# Side-chain replacements in a minibinder against a Bacteroidota terminase

The target is a terminase from Bacteroidota, possibly a single domain of it: MVKKDIFASLKHRSAFDFAIGIDTGVHTGYAEWDCKNKEFVLVKTMKIHEAIFRVQERIRTWKRKGFHFVIRVEDARQRKWFNDKYAKDGHMRNIQQGAGSVKRDASVWEDFLKDENVDFDMVPPKNNATKMTEQAFRGLCHYQGRTSEHGRDAAMLVFGY

The starting binder has 63 residues: MEETPEERRQRRRARQAARLLGMLRFLNDLLPQLKAAGRASPEVFRAYESIRGAIIAQLARLQ

Folding the sequences together gives this model.
């Protein structure tokens, strides 16, 4: 068999059974990755409280079943420190106010996950030069549904775990 | 029995993607170990994320 699914031949096992990626914001990106089957269970945009409730339910279920997992959250707080010169312009102040909201969301997620006492990462944001398109995501991940940009950004936090 | 040029190219891409996935899985498993050992400094964590992003970008190109 010369033509094999390369994922089917991968022998290196993940340290985790599941991983969840969170793209913070008013429209929260949620992605749930099955590490054993190498597939996404769910990739979507939802409200922040809906994402928190789902993460809490997944954590409770996975702990009960003895699964290992990690939660990975994009941390916008790590982006802003290098470019304060733009804060003096009125346009930049509006950008700063939006950034403040996302920074607050990151703090909420961190506090929540600390309280749940689970394995999690606060992930530095990457530059936006290599955004994943829906078509490229479908080709890479074989995910059957439509995806939003927020969902795809969340998915990239955990793809391949 | 004779592999066509297209089949040879696809086999090479499959081997490259398998290597990249293996690297990605190993890299993802390494981070928890570094954190437990107290060696996941901000610089190390950023390097980890950068390398991970590069691997994923390459995998997307191979599709």
């Amino acid at each position: 068999m010369v033509k094999k699914d390369i994922f089917a031949s991968l022998k290196h096992r993940s340290a985790f059974d599941f991983a969840i990626g969170i793209d913070t914001g008013v429209h929260t990106g949620y992605a749930e990755w099955d590490c054993k089957n190498k597939e996404f269970v769910l990739v979507k945009t939802m409200k922040i409280h809906e994402a928190i409730f789902r993460v809490q339910e997944r954590i409770r279920t996975w702990k009960r079943k003895g699964f290992h997992f990690v939660i990975r959250v994009e941390d916008a707080r790590q982006r802003k420190w290098f470019n304060d010169k733009y804060a003096k312009d009125g346009h930049m102040r509006n950008i700063q106010q939006g950034a403040g909201s996302v920074k607050r969301d990151a703090s909420v997620w961190e506090d929540f996950l600390k309280d749940e006492n689970v394995d999690f990462d606060m992930v530095p944001p990457k530059n936006n030069a290599t955004k994943m398109t829906e078509q490229a995501f479908r080709g890479l991940c074989h995910y059957q549904g439509r995806t939003s940009e927020h969902g795809r950004d969340a998915a990239m936090l955990v793809f391949g775990y | 029995m004779e592999e066509t040029p297209e089949e040879r190219r696809q086999r090479r891409r499959a081997r490259q993607a398998a290597r990249l996935l293996g690297m990605l899985r190993f890299l993802n498993d390494l981070l928890p170990q570094l954190k437990a050992a107290g060696r996941a400094s901000p610089e190390v964590f950023r390097a980890y994320e950068s390398i991970r992003g590069a691997i994923i970008a390459q995998l997307a190109r191979l599709q």

The site combines hydrophobic target residues such as Phe7, Leu140 and Phe159, a loop around His12, the backbone leading to Tyr161, and a charged strand surface bearing Arg72, Asp119 and Asp121. The binder lays two helices across it.

All structures here, and all verdicts on binding, are computed rather than measured. Each variant makes one replacement in the current lead, meaning the best design so far.

## Helix 1 and the target's His12 loop

With a change of aspartate 29 to lysine, affinity for the target will probably decrease sharply. The binder's Asp29 hydrogen-bonds to target His12. The lysine variant cannot be placed reliably on the target, so its contacts are unknown, but a long, positive side chain is plausibly a poor substitute for a short hydrogen-bond acceptor. Asp29 stays.

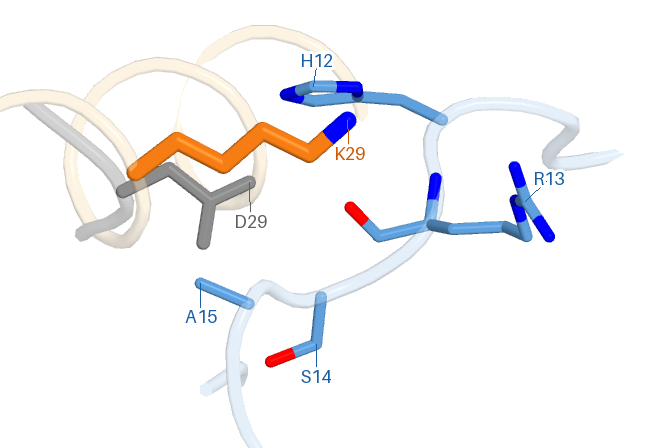
Aspartate 29 to lysine, overlaid on the earlier pose near target His12, Arg13, Ser14 and Ala15, with the old side chain gray, the new one orange and target residues blue. Dashes in these pictures mark polar contacts in a single prediction; only those that persist from model to model count as bonds in the text.

As for arginine 25 to phenylalanine, predicted binding improves greatly. Arg25 hydrogen-bonds to the backbone of target His12, Gly160 and Tyr161 and lies along the His12 loop. Phe25 gives up those bonds and settles against target Phe7, Leu10, His12 and Gly160. Elsewhere, binder Asp29 gains packing with target His12, Ile56 meets target Met156, and Gln63 bonds to the backbone of target Leu140.

The likely lesson is that this partly hydrophobic patch rewards burying a ring more than a charged group, which is costly to strip of water. This variant becomes the current lead.

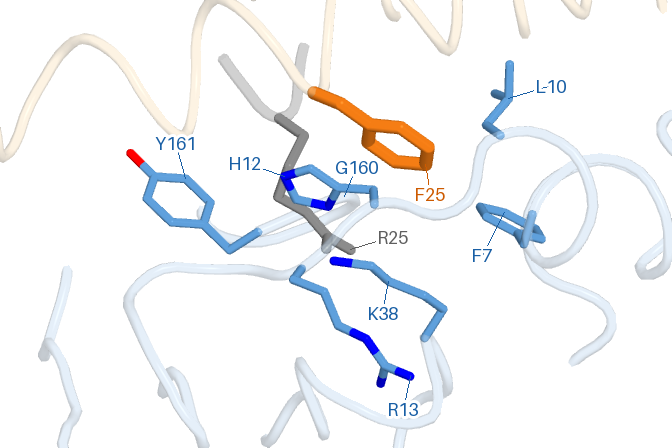
Arginine 25 to phenylalanine, among target residues including Phe7, Leu10, His12 and Gly160.

## Around the target's N-terminal segment and Thr130

With glutamine 16 changed to leucine, modelled affinity holds steady. Neither side chain keeps a contact with the target, so the added hydrophobic surface apparently has nothing to cover. The current lead keeps Gln16.

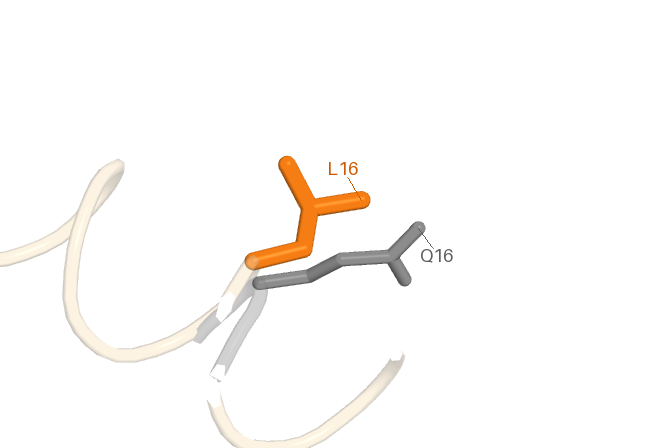
Glutamine 16 to leucine, with no target residue near enough to draw.

Changing leucine 21 to isoleucine gives a variant expected to bind much like the current lead. Leu21 rests against target Ile6, Phe7 and Phe159, whereas Ile21 reaches only Phe7. Keeping a hydrophobic side chain on that ring may be sufficient, but the replacement is not carried forward.

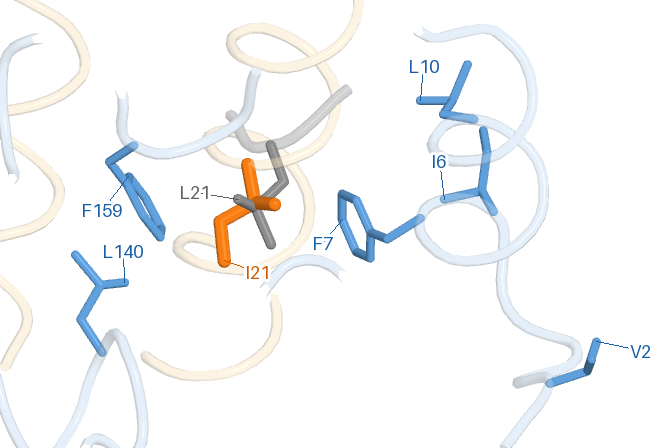
Leucine 21 to isoleucine, with target Ile6, Phe7, Leu10 and Phe159 among its neighbors.

Compared with the current lead, the binder carrying arginine 13 to lysine shows essentially no change in computed affinity. Arg13 only grazes target Met1, and Lys13 keeps the charge without any lasting contact. Little seems to be at stake, and Arg13 remains.

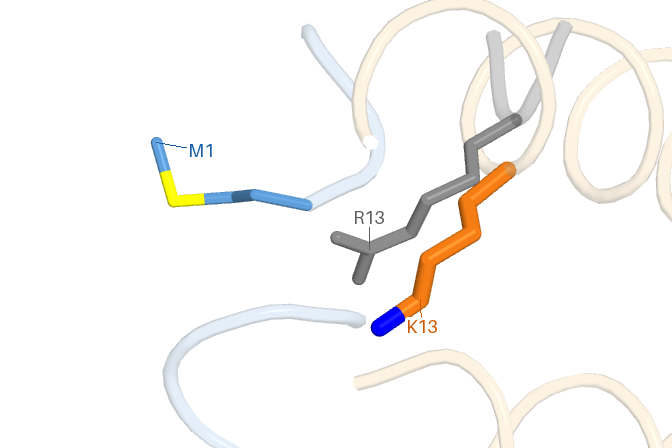
Arginine 13 to lysine, beside target Met1.

After a change of arginine 61 to histidine, affinity will probably stay put. Neither residue engages the target from this spot near the end of helix 2. The bond from binder Gln63 to the backbone of target Leu140 disappears, which suggests that it contributes little. Arg61 is retained.

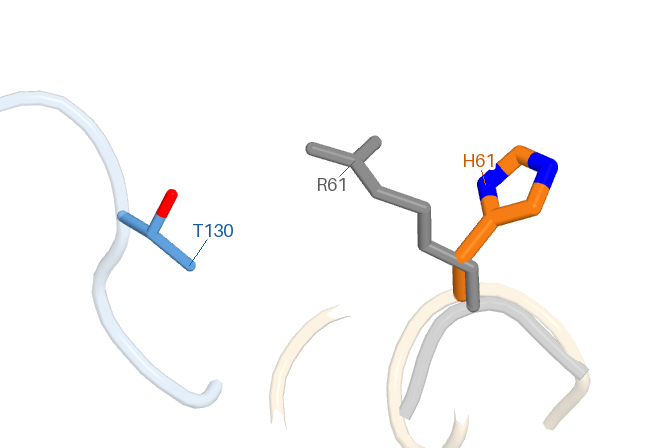
Arginine 61 to histidine, near target Thr130.

In the case of glycine 22 to phenylalanine, predicted binding is unaffected. Gly22, on helix 1, scarcely reaches target Leu10, while the new ring packs against it. The contacts do not explain why this brings no benefit, although binder Phe25 already covers part of that leucine. Gly22 stays.

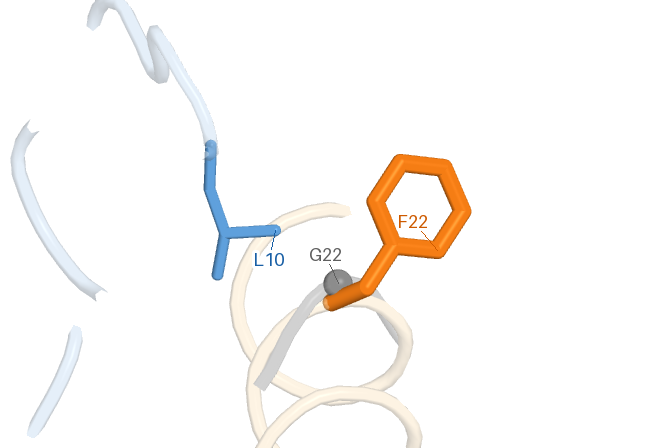
Glycine 22 to phenylalanine, next to target Leu10.

## The target's Asp121 strand and the edges of the site

With leucine 31 changed to glutamine, computed affinity goes down. Leu31, on helix 1, sits just at the fringe of target Arg72, Asp121 and Tyr161. Gln31 hydrogen-bonds to Asp121 and presses against both it and Tyr161. However, binder Phe45 loses its packing with target Val123 and Pro124, and binder Glu49 ends up near the similarly negative Asp121.

The new hydrogen bond probably cannot repay the lost hydrophobic contact and added repulsion, so always check the neighbors of a replacement. Glutamine is not adopted.

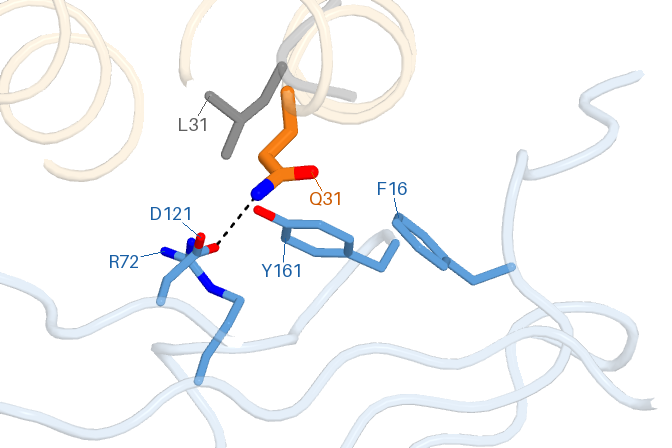
Leucine 31 to glutamine, with target Phe16, Arg72, Asp121 and Tyr161.

The arginine 46 to valine variant is predicted to bind about as tightly as the current lead. Both side chains merely brush target Pro124 from helix 2, so neither length nor charge appears to matter much here. Arg46 is kept.

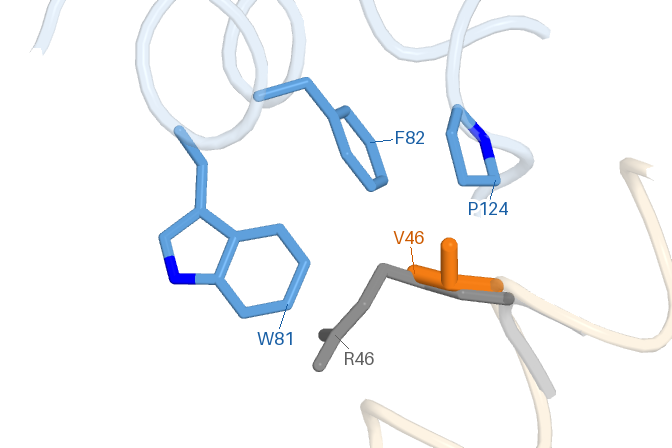
Arginine 46 to valine, near target Trp81, Phe82 and Pro124.

Relative to the current lead, glutamine 63 to valine brings no real change in modelled affinity. Either residue at the binder's C terminus lies against target Val2, Ala136, Gly139 and Leu140. Valine drops the hydrogen bond to the Leu140 backbone, again suggesting that this bond is dispensable. Gln63 remains.

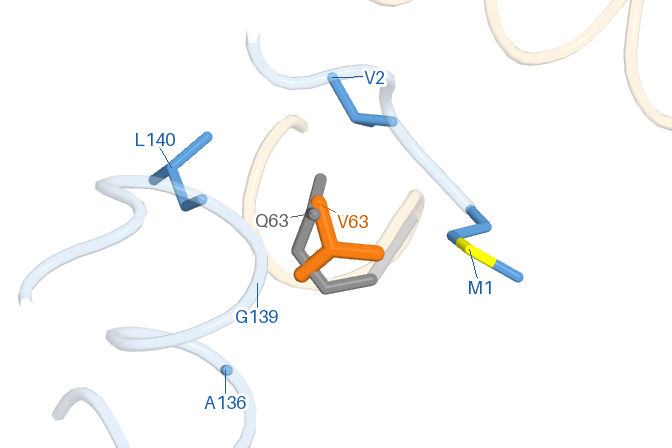
Glutamine 63 to valine, with target Met1, Val2, Ala136, Gly139 and Leu140.

If you change glutamine 10 to phenylalanine, affinity will probably stay where it is. Gln10, early in helix 1, makes only glancing contact with target Met1, and the ring finds no stable partner. The current lead is unchanged.

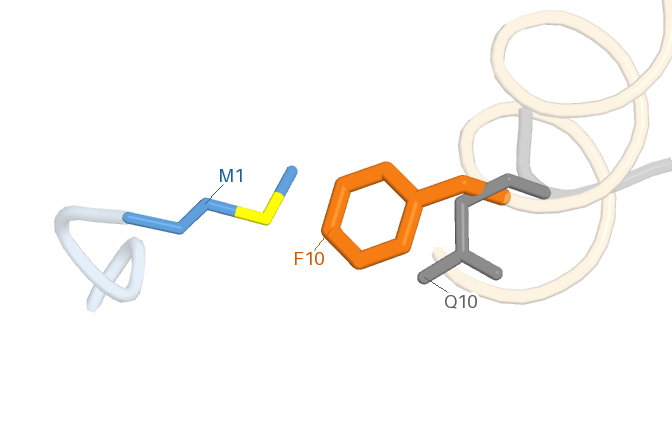
Glutamine 10 to phenylalanine, beside target Met1.

As for arginine 61 to serine, computed binding is unaffected. Serine, like arginine, holds no contact with the target, so removing the bulk and charge seems to cost nothing. Arg61 stays.

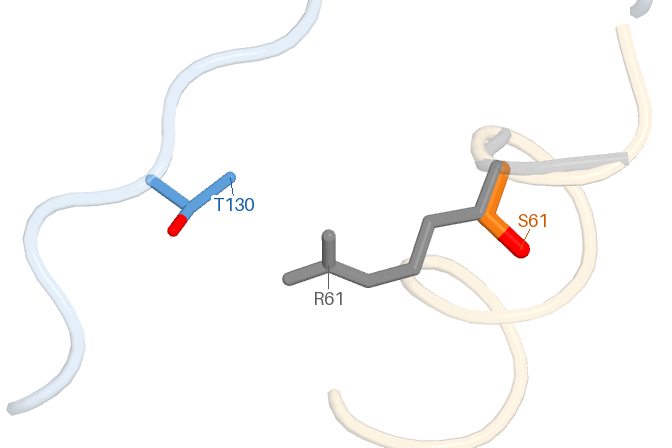
Arginine 61 to serine, near target Thr130.

With arginine 61 changed to asparagine, predicted affinity holds steady. The amide also finds no partner on the target and is not kept. Histidine, serine and asparagine together point to a tolerant position outside the working interface.

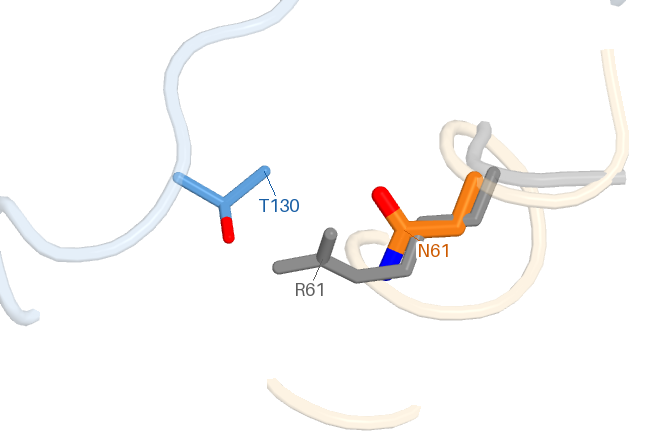
Arginine 61 to asparagine, near target Thr130.

## The target's C-terminal stretch and its neighbors

Changing leucine 24 to arginine gives a variant expected to bind far more loosely. Leu24, on helix 1, lies against the ring of target Phe159. Arg24 still reaches that ring and adds Gly160, but binder Asn28 loses its hydrogen bond to the Phe159 backbone. On helix 2, Ile56 shifts from target Met156 to Phe159, and Leu59 loses touch with target Leu140.

A reasonable reading is that a charge in this hydrophobic spot is expensive to bury and unsettles contacts on both helices. Leu24 stays.

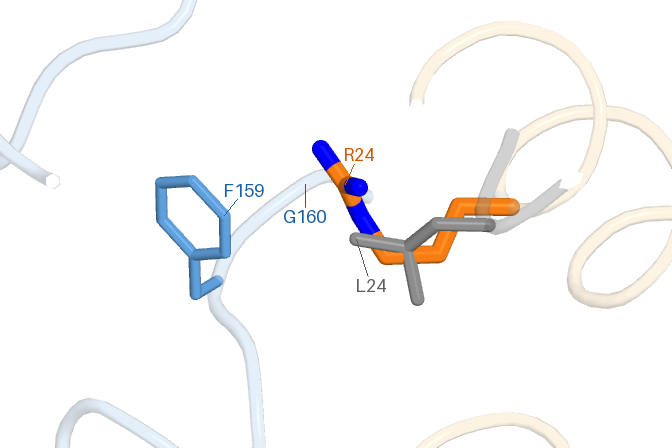
Leucine 24 to arginine, with target Phe159 and Gly160.

Against the current lead, the binder carrying isoleucine 56 to methionine shows about the same predicted affinity. Ile56 contacts target Met156, and the longer Met56 spans both Met156 and Phe159. The extra reach may be offset by the cost of ordering a more flexible side chain. Ile56 is retained.

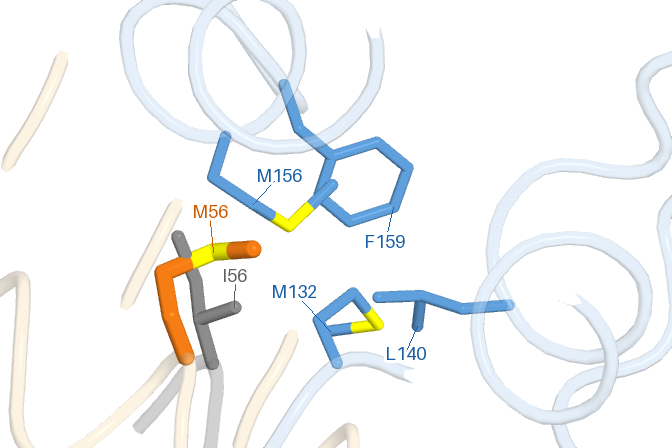
Isoleucine 56 to methionine, among target Met132, Leu140, Met156 and Phe159.

After a change of proline 32 to alanine, affinity will probably stay put. Pro32 rests on target Phe16, a contact that alanine does not maintain. Binder Asn28 loses its bond to target Phe159 and its packing with Tyr161, and binder Asp29 no longer packs against target His12. Meanwhile, binder Ile56 picks up target Phe159, and binder Leu62 forms a backbone-to-backbone hydrogen bond with target Met1. These shifts may roughly cancel, and Pro32 remains.

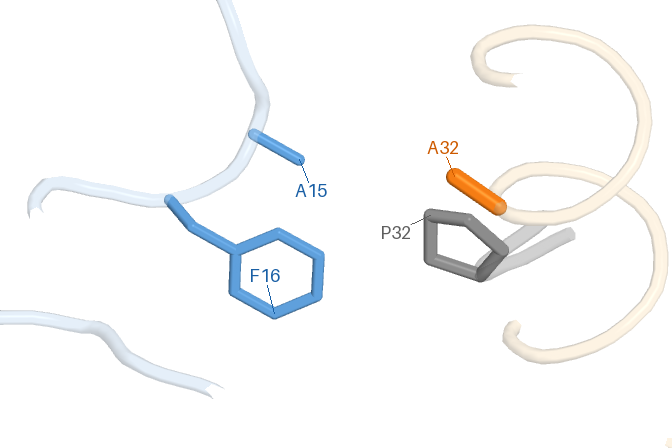
Proline 32 to alanine, beside target Ala15 and Phe16.

In the case of phenylalanine 25 to serine, modelled binding suffers. The ring touches target Phe7, Leu10, His12 and Gly160, while serine keeps only Leu10. Binder Asn28 and Gln63 also lose their bonds to the backbone of target Phe159 and Leu140, respectively. Since long, charged arginine and small, polar serine both trail phenylalanine, the position seems to need bulk and hydrophobicity together. Phe25 stays.

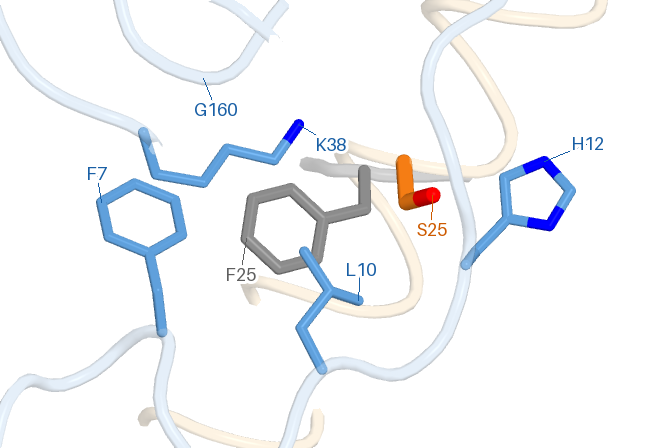
Phenylalanine 25 to serine, with target Phe7, Leu10, His12, Lys38 and Gly160.

With leucine 31 changed to phenylalanine, predicted affinity goes up. Leu31 skims target Arg72, Asp121 and Tyr161, and Phe31 skims only Asp121. Elsewhere, binder Ile56 trades target Met156 for Phe159. These contacts do not explain the gain. The ring might steady the binder's own helices, which would also fit the poorer showing of polar glutamine, but that is conjecture. This variant becomes the current lead.

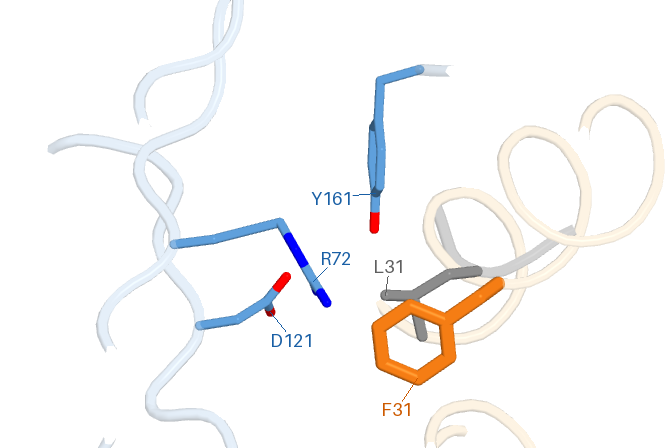
Leucine 31 to phenylalanine, near target Arg72, Asp121 and Tyr161.

## The interface as a whole

The best design overall carries arginine 25 to phenylalanine and leucine 31 to phenylalanine, and it is predicted to bind far better than the start.

Its sequence is: MEETPEERRQRRRARQAARLLGMLFFLNDLFPQLKAAGRASPEVFRAYESIRGAIIAQLARLQ

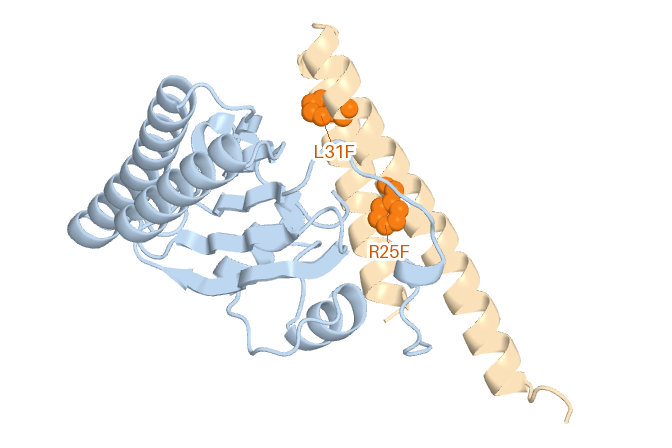
The whole final complex, with the target pale blue, the binder pale orange and the side chains that differ from the start as orange spheres.

The predictions favor a hydrophobic face on helix 1, with binder positions 21, 24 and 25 covering target Phe7, Leu10 and Phe159. Leucine or isoleucine serves at 21, leucine suits 24, and phenylalanine is the best of the residues tried at 25. Phenylalanine is also favored at 31, despite little direct contact.

Polar contacts surround that face in the model. Binder Asp29 bonds to target His12, while binder Asn28 and Arg52 bond to the target's C-terminal backbone and Tyr48 to target Tyr161. Binder Lys35 forms salt bridges with target Asp119 and Asp121, as does binder Glu49 with target Arg72. Of these binder positions only 29 is varied, so the case for the others rests on structure alone. Helix 2 adds hydrophobic packing through Phe45, Leu59 and position 56, where isoleucine and methionine fare alike.

The predictions disfavor lysine at 29, arginine at 24, charged or small polar residues at 25, and glutamine at 31, and they are indifferent to the replacements tried at 10, 13, 16, 22, 32, 46, 61 and 63. What they favor most is ample hydrophobic bulk beside target Leu10 and Phe159, with the surrounding hydrogen bonds left in place.